Student: The target is tRNA threonylcarbamoyladenosine biosynthesis protein TsaE, from a Gammaproteobacteria bacterium.

Target sequence: MTVPYEKKRVLPLSNLEATEALGASLATQFRRGLVFLRGPLGAGKTTLVRGWLRALGFDGPVKSPTFTLVEPYEIDSVQILHFDLFRIANPSEIEYIGMLEHLETSQLQFVEWPERGENHLPKPDLDVQLEYDGPCRQAMISVENVKQKLV

Starting binder: QREEEILELRILIFFIIDVLIKLGGGKESVEKSHRKLKAFEEKHPQFKDLFEEAEGAKGKEEKLAALRRMLERVEERHKAL

Backbone model:
């Protein structure tokens, strides 16, 4: 039984395995929607996505889309897109390249570096900020769409 | 010029993904997405080499595989810029 969510939660992450486990845990609570992943380079954004996708049943490689912009996945007929906006220079590109249409036609979307397009992106359902905390990391998790039933 | 090519490649990436999603999901409305991809190819002859592998595909699974290979080629070119 999951407890009722808090609007914001801060969770310590002692290592990469904890970051993957957080992703796996979120996968049991959020099967669809728009997920923003914030944090500096190396904070664990792609590691969290890997744990999430593994929990959904994806066994293949999960690499950062920093240089490819987007990586598509399909798991049991569910369309998943993993974006990285690090190389977006002008936020208006979000509309010109057609990203918004794909947010509507896929079921689960991860967006790394969402601040590169934030005035042109819809509000997320889940906002995860990863930070360094001394030798470890921590995650601040904000749930923005509390009324939707999560599977 | 380089910035224009980067934007064009990003548009192409999303056109390919649109076809992948609709074709893989069995959507009967995939024809509009195919026409967008074809129109892009005709308007941008400088990218013709990226499309050549996809032209031989016959069945749904072969078309999906060809589209994924094309996406990889486009992404590699985008990454290099």

Tutor: All structures and outcomes here are computed predictions about the interface, not measurements.

Student: The first variant combines p.Ile13Met, p.Leu71Met, p.His78Ala and p.Lys79Glu. Binder Ile13 grazes target Thr68 and Val70, Leu71 rests on target Pro72, His78 hydrogen-bonds with target Phe67 and Arg87, and Lys79 lies against that phenylalanine. Would this hurt the binder's grip?

Tutor: No, it is predicted to improve it, and this variant becomes the parent. Met13 settles against target Thr68, Met71 and Glu79 keep their predecessors' contacts, and Ala78 loses the hydrogen bonds. Binder Arg10 gains a hydrogen bond to target Phe67's backbone and no longer sits near the like-charged target Arg87. That may help, but no single substitution can be credited.

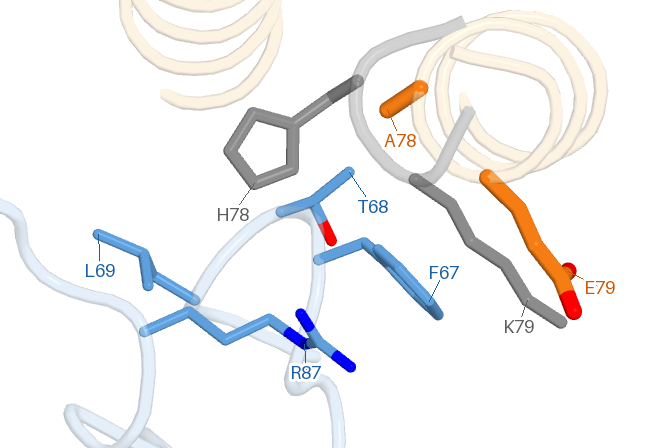
Substitutions p.His78Ala and p.Lys79Glu, old side chains gray and new ones orange, with target Phe67, Thr68 and Arg87 in blue. The close-ups each come from a single predicted structure, whose polar contacts are dashed; the text follows the consensus of the predictions, so the two can differ.

Student: Leu7, in the binder's first helix, touches target Glu93 and Tyr96. Does p.Leu7Ile enhance binding?

Tutor: Yes, it enhances predicted binding and is carried forward. Ile7 keeps target Tyr96 but eases off Glu93, perhaps sparing that carboxylate a greasy neighbor.

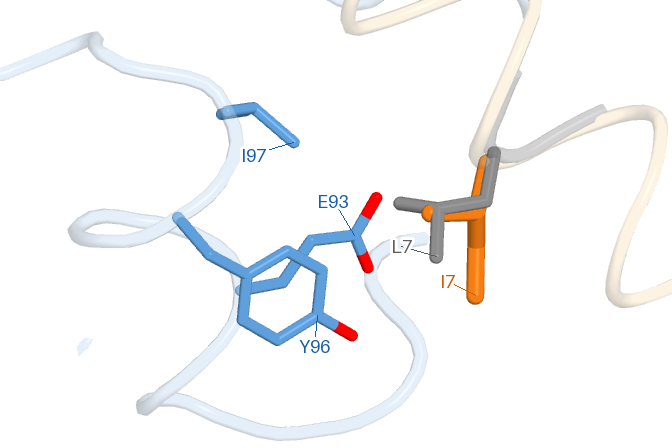
Substitution p.Leu7Ile with target Glu93, Tyr96 and Ile97.

Student: Binder Ile17 contacts target Val70, Pro72 and His102, and binder Asp18's backbone hydrogen-bonds to that histidine. What follows from p.Ile17Val with p.Asp18Ser?

Tutor: Improvement, predicted to be large, so both join the parent. Val17 keeps target Pro72 and His102, Ser18 only brushes the histidine, and binder Phe14 gains target Leu69. Smaller side chains may let the helix seat better, though removing a charge could also matter.

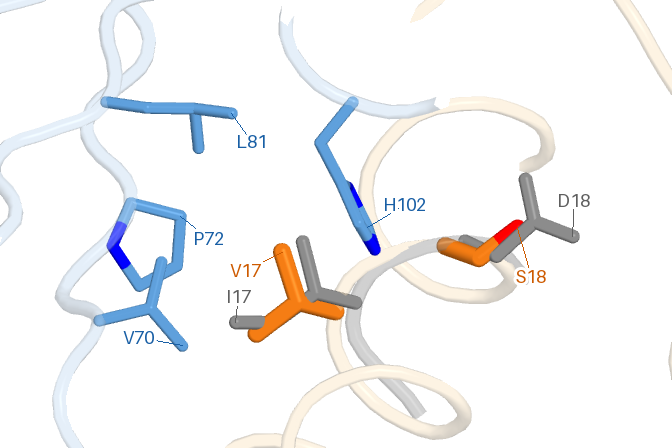
Substitutions p.Ile17Val and p.Asp18Ser with target Val70, Pro72 and His102.

Student: Binder Arg10 forms a salt bridge with target Glu93, hydrogen-bonds to target Phe67's backbone and lies along target Thr68 and Leu69. Is binding gained or reduced with p.Arg10Phe?

Tutor: Sharply reduced in the prediction, so the parent stays. Phe10 touches target Thr68, Leu69, Arg87 and Ile88, but that packing apparently cannot replace arginine's charge and hydrogen bonding.

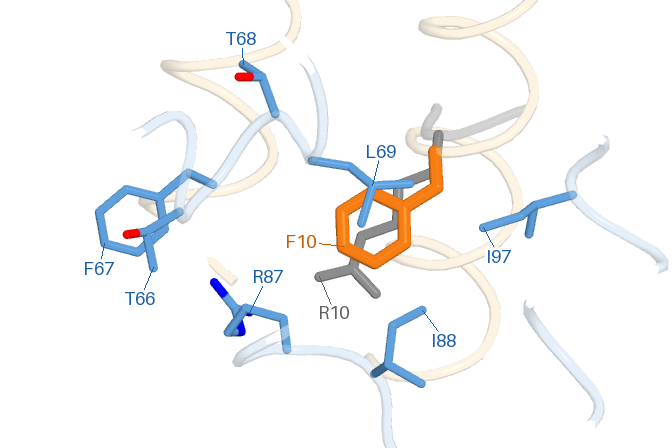
Substitution p.Arg10Phe with target Thr68, Leu69, Arg87 and Ile88.

Student: Can p.Arg10Leu, replacing the same salt-bridging arginine, be regarded as beneficial?

Tutor: No, it is predicted to be highly detrimental. The binder sits differently, with Leu10 against target Phe86, suggesting that the arginine helps fix its placement.

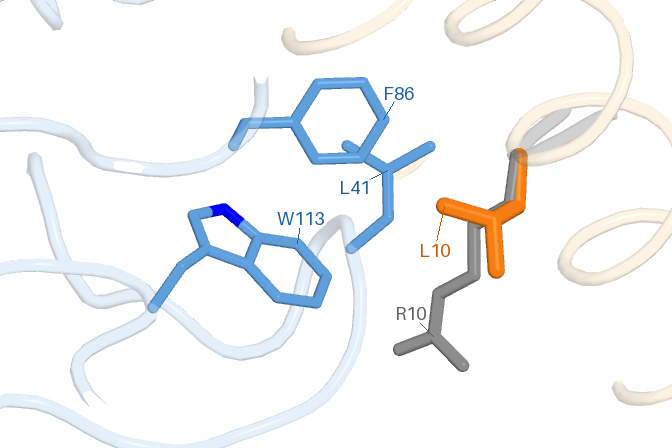
Substitution p.Arg10Leu with target Leu41, Phe86 and Trp113, the old binder laid onto the new pose.

Student: Binder Ile21 rests on target Gln79 and Leu81. Would p.Ile21Val together with p.Arg10Phe hurt the grip?

Tutor: Yes, it would greatly weaken modelled binding. Val21 keeps only target Gln79, while Phe10 meets target Leu69, Arg87 and Ile88. Losing arginine's polar contacts probably suffices, since p.Arg10Phe alone also fares badly.

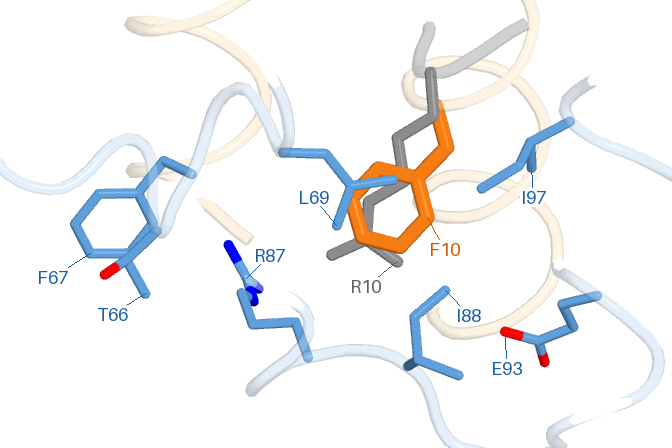
Substitution p.Arg10Phe with target Leu69, Arg87, Ile88 and Glu93.

Student: Next come p.Arg10His, p.Val17Ile, p.Arg68Trp and p.Glu79Phe. Besides Arg10's contacts, this involves Val17 on target Pro72 and His102, Glu79 on target Phe67, and Arg68, which pairs with target Glu71 and hydrogen-bonds to Pro72's backbone. Does this variant enhance binding?

Tutor: No, predicted binding falls steeply. No reliable bound arrangement emerges, so contacts cannot explain it, though removing two salt-bridging arginines is a plausible cause.

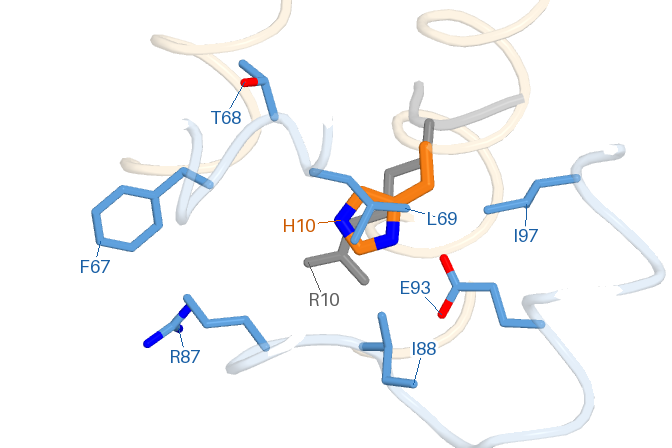
Substitution p.Arg10His with target Phe67, Thr68, Leu69 and Glu93.

Student: In the current parent, Ile7 just skims target Glu93. What is the consequence of p.Ile7Leu?

Tutor: Decline, as computed. Leu7 again presses on target Glu93 and Tyr96, and binder Glu75 loses target Thr68. This agrees with the earlier preference for isoleucine.

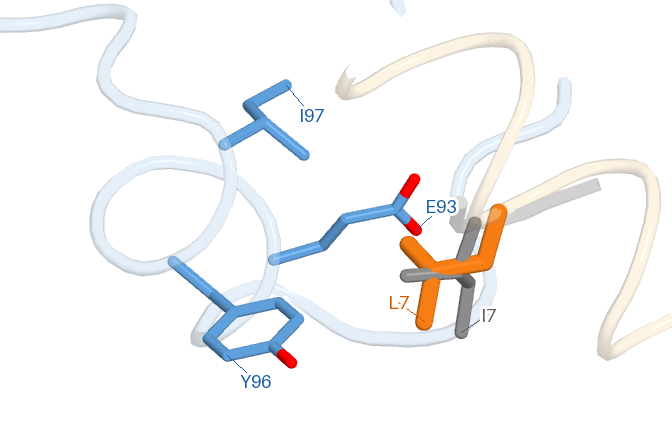
Substitution p.Ile7Leu with target Glu93, Tyr96 and Ile97.

Student: At that same lightly engaged position, is binding gained or reduced with p.Ile7His?

Tutor: Reduced, the prediction says. Like leucine, His7 leans on target Glu93, so the trouble may be crowding Arg10's salt-bridge partner rather than greasiness itself.

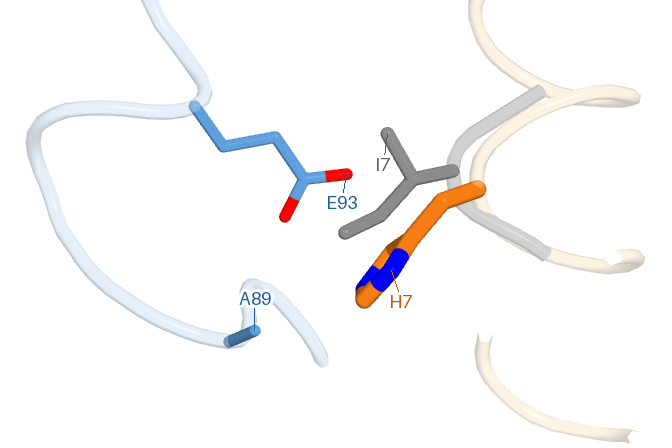
Substitution p.Ile7His with target Ala89 and Glu93.

Student: On the binder's fourth helix, Arg68 holds target Glu71 and Pro72, and Glu79 touches target Phe67. Can p.Arg68Gly with p.Glu79Ala be considered beneficial?

Tutor: No, the pair is expected to be very detrimental. Ala79 still reaches target Phe67, but Gly68 makes no lasting contact. The lost salt bridge and hydrogen bond are likely causes, and glycine may loosen the helix, but neither substitution appears alone.

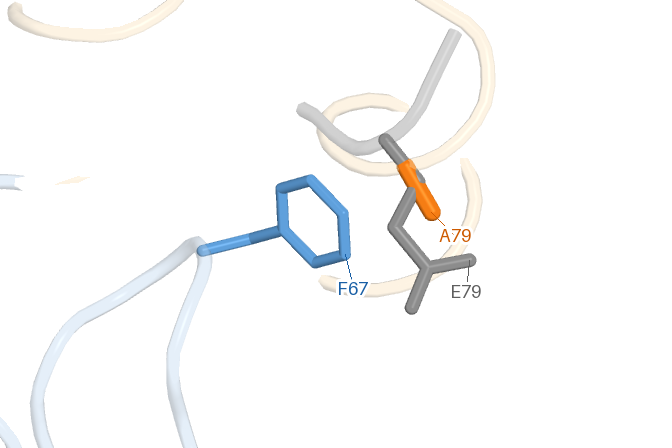
Substitution p.Glu79Ala with target Phe67.

Student: Now consider p.Ile6Ser, p.Phe14Asn, p.Leu20Val and p.Gly25Pro. Binder Phe14 nestles among target Leu69, Val70, Phe83, Ile97, Met99 and His102. Binder Leu20 touches target Pro72, while Ile6 and Gly25 graze target Phe67 and Gln79, respectively. Would the grip suffer?

Tutor: Yes, predicted binding weakens greatly. Asn14 hydrogen-bonds to target His102 and Ile97's backbone but gives up most of the ring's packing, and Ser6 and Val20 have no steady partners. Polar bonds seem a poor trade in this hydrophobic patch, although proline could also disturb the helix.

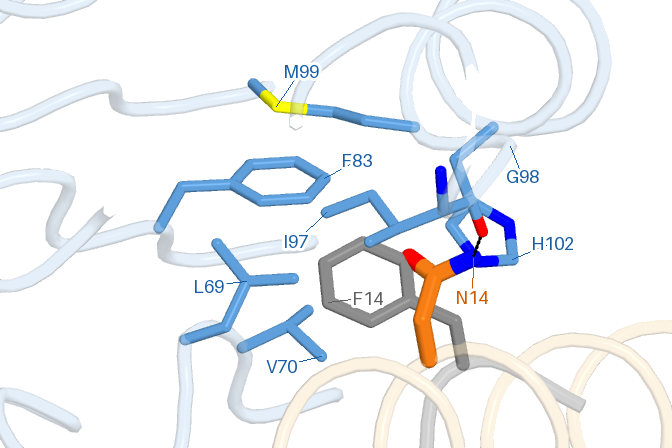
Substitution p.Phe14Asn with target Leu69, Phe83, Ile97 and His102.

Student: What about p.Ile7Ala, p.Phe14Arg, p.Val17Leu and p.Arg68Lys? The old residues respectively meet the target at Glu93 (lightly), the hydrophobic patch, Pro72 and His102, and Glu71 and Pro72. Is binding enhanced?

Tutor: No, computed binding is much reduced, and the binder docks differently. Arg14 bonds to the backbone of target Glu95 and Tyr96, Leu17 moves into the patch, and Ala7 loses contact. Lys68 still pairs with target Glu71. The patch probably accommodates a charge poorly, but the substitutions cannot be separated.

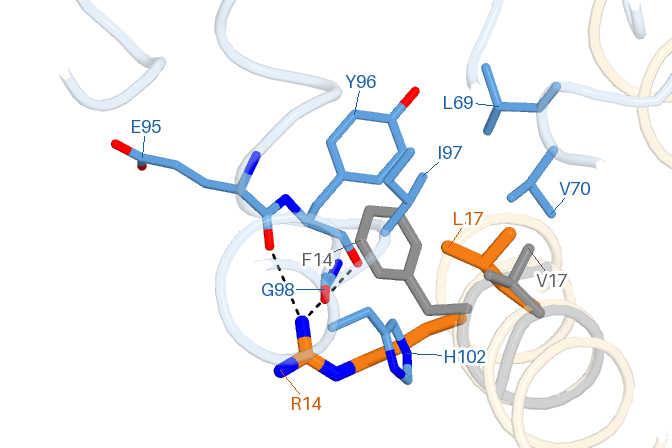
Substitutions p.Phe14Arg and p.Val17Leu with target Leu69, Glu95, Tyr96 and Ile97, the old binder laid onto the new pose.

Student: Take p.Phe14Trp, p.Ile21Val, p.Glu75Leu and p.Ala78Ser. Binder Phe14 fills the patch, Ile21 meets target Gln79 and Leu81, and Ala78 brushes target Phe67 and Thr68. Binder Glu75 pairs with target Lys63 and touches Thr68, near the like-charged target Glu71. In one word?

Tutor: Decline, by prediction. The binder shifts: Trp14 lies against target Glu93, Tyr96 and Ile97, Val21 against target Val70, Leu81 and His102, and Leu75 against target Phe67. Ser78 is unengaged, and binder Arg10 loses the target's Phe67 to Leu69 loop. Tryptophan may be too bulky, though the lost Glu75 salt bridge could contribute.

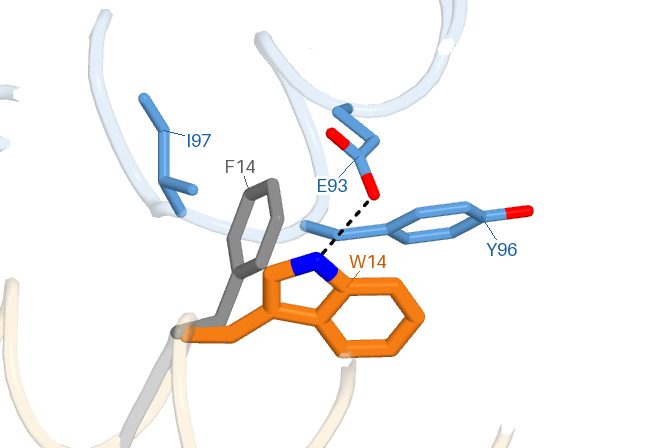
Substitution p.Phe14Trp with target Glu93, Tyr96 and Ile97, the old binder laid onto the new pose.

Student: Is binding gained or reduced with p.Ile21Val alone, shortening the side chain on target Gln79 and Leu81?

Tutor: Neither; predicted binding is about the same, and the parent stays. Val21 keeps target Gln79, so the Leu81 contact looks dispensable.

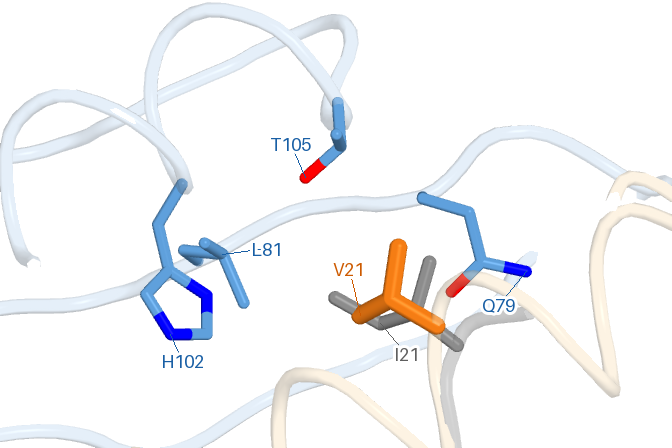
Substitution p.Ile21Val with target Gln79 and Leu81.

Student: Binder Val17 sits on target Pro72 and His102, Glu75 pairs with target Lys63, and binder Ala78 and Glu79 border target Phe67. Can p.Val17Phe, p.Glu75Gln, p.Ala78His and p.Glu79Tyr together be regarded as beneficial?

Tutor: No, they are predicted to be strongly detrimental. The placement is too uncertain to read contacts from, so crowding by the larger side chains is only a guess.

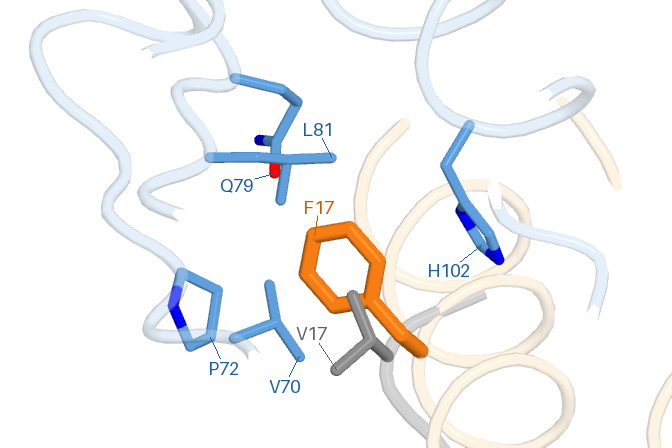
Substitution p.Val17Phe with target Val70, Pro72 and His102.

Student: Binder Arg10 pairs with target Glu93, and Leu20 touches target Pro72. Would p.Arg10Phe with p.Leu20Ile hurt the grip?

Tutor: Yes, modelled binding is far weaker. Ile20 loses its hold, and Phe10 again meets target Leu69, Arg87 and Ile88. A new hydrogen bond from binder Ala78's backbone to target Arg87 apparently cannot compensate.

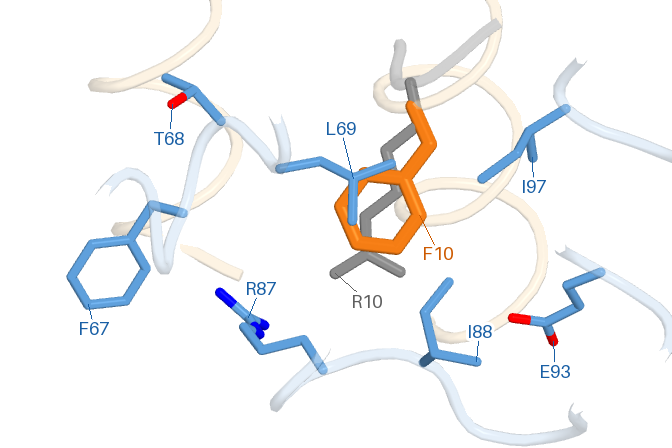
Substitution p.Arg10Phe with target Phe67, Leu69, Arg87 and Ile88.

Student: Does p.Ile7Leu with p.Arg10Phe, changing both binder neighbors of target Glu93, enhance binding?

Tutor: No, it greatly reduces predicted binding. Leu7 touches target Glu93, and Phe10 contacts target Leu69, Arg87, Ile88 and Ile97. Again, added packing seems no substitute for arginine's polar bonds.

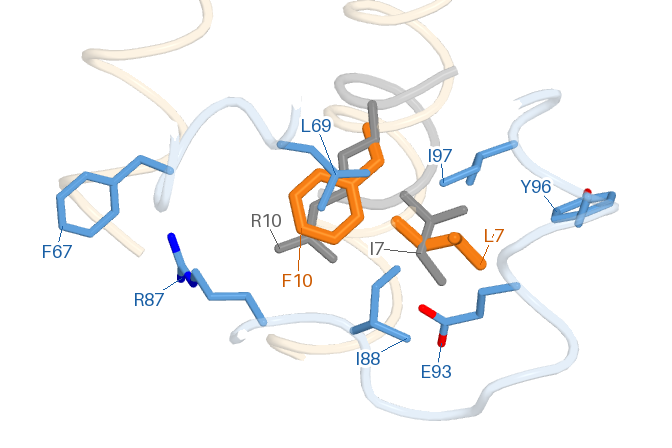
Substitutions p.Arg10Phe and p.Ile7Leu with target Leu69, Arg87, Glu93 and Ile97.

Student: Which design comes out best overall?

Tutor: The third variant, predicted to bind far better than the start, with a confidently modelled interface. It carries p.Leu7Ile, p.Ile13Met, p.Ile17Val, p.Asp18Ser, p.Leu71Met, p.His78Ala and p.Lys79Glu.

Its sequence is: QREEEIIELRILMFFIVSVLIKLGGGKESVEKSHRKLKAFEEKHPQFKDLFEEAEGAKGKEEKLAALRRMMERVEERAEAL

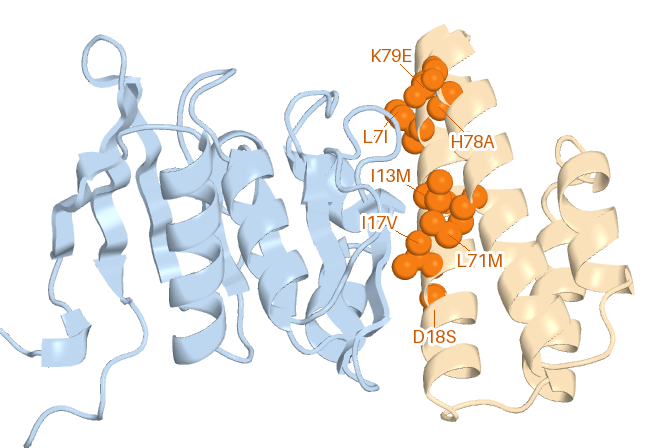
The final complex, target pale blue and binder pale orange, with side chains that differ from the start as orange spheres.

Student: What does this target want from a binder?

Tutor: The predictions favor two anchors on the binder's first helix: Arg10, linking target Glu93 to the Phe67 backbone, and Phe14, filling the hydrophobic patch around target Leu69, Phe83 and Ile97. On the fourth helix, they favor Arg68 and Glu75 opposite target Glu71 and Lys63. Of these four, only Arg10 is supported by single substitutions.

Around them, they favor moderate nonpolar side chains: binder Met13 on target Thr68, binder Val17, Leu20 and Met71 around target Pro72, and isoleucine or valine at binder position 21. Small residues at binder positions 17 and 18 do well together, and isoleucine suits position 7. They disfavor crowding target Glu93, trading salt bridges for packing, and, judging from combined substitutions, putting a polar, charged or larger residue in place of binder Phe14.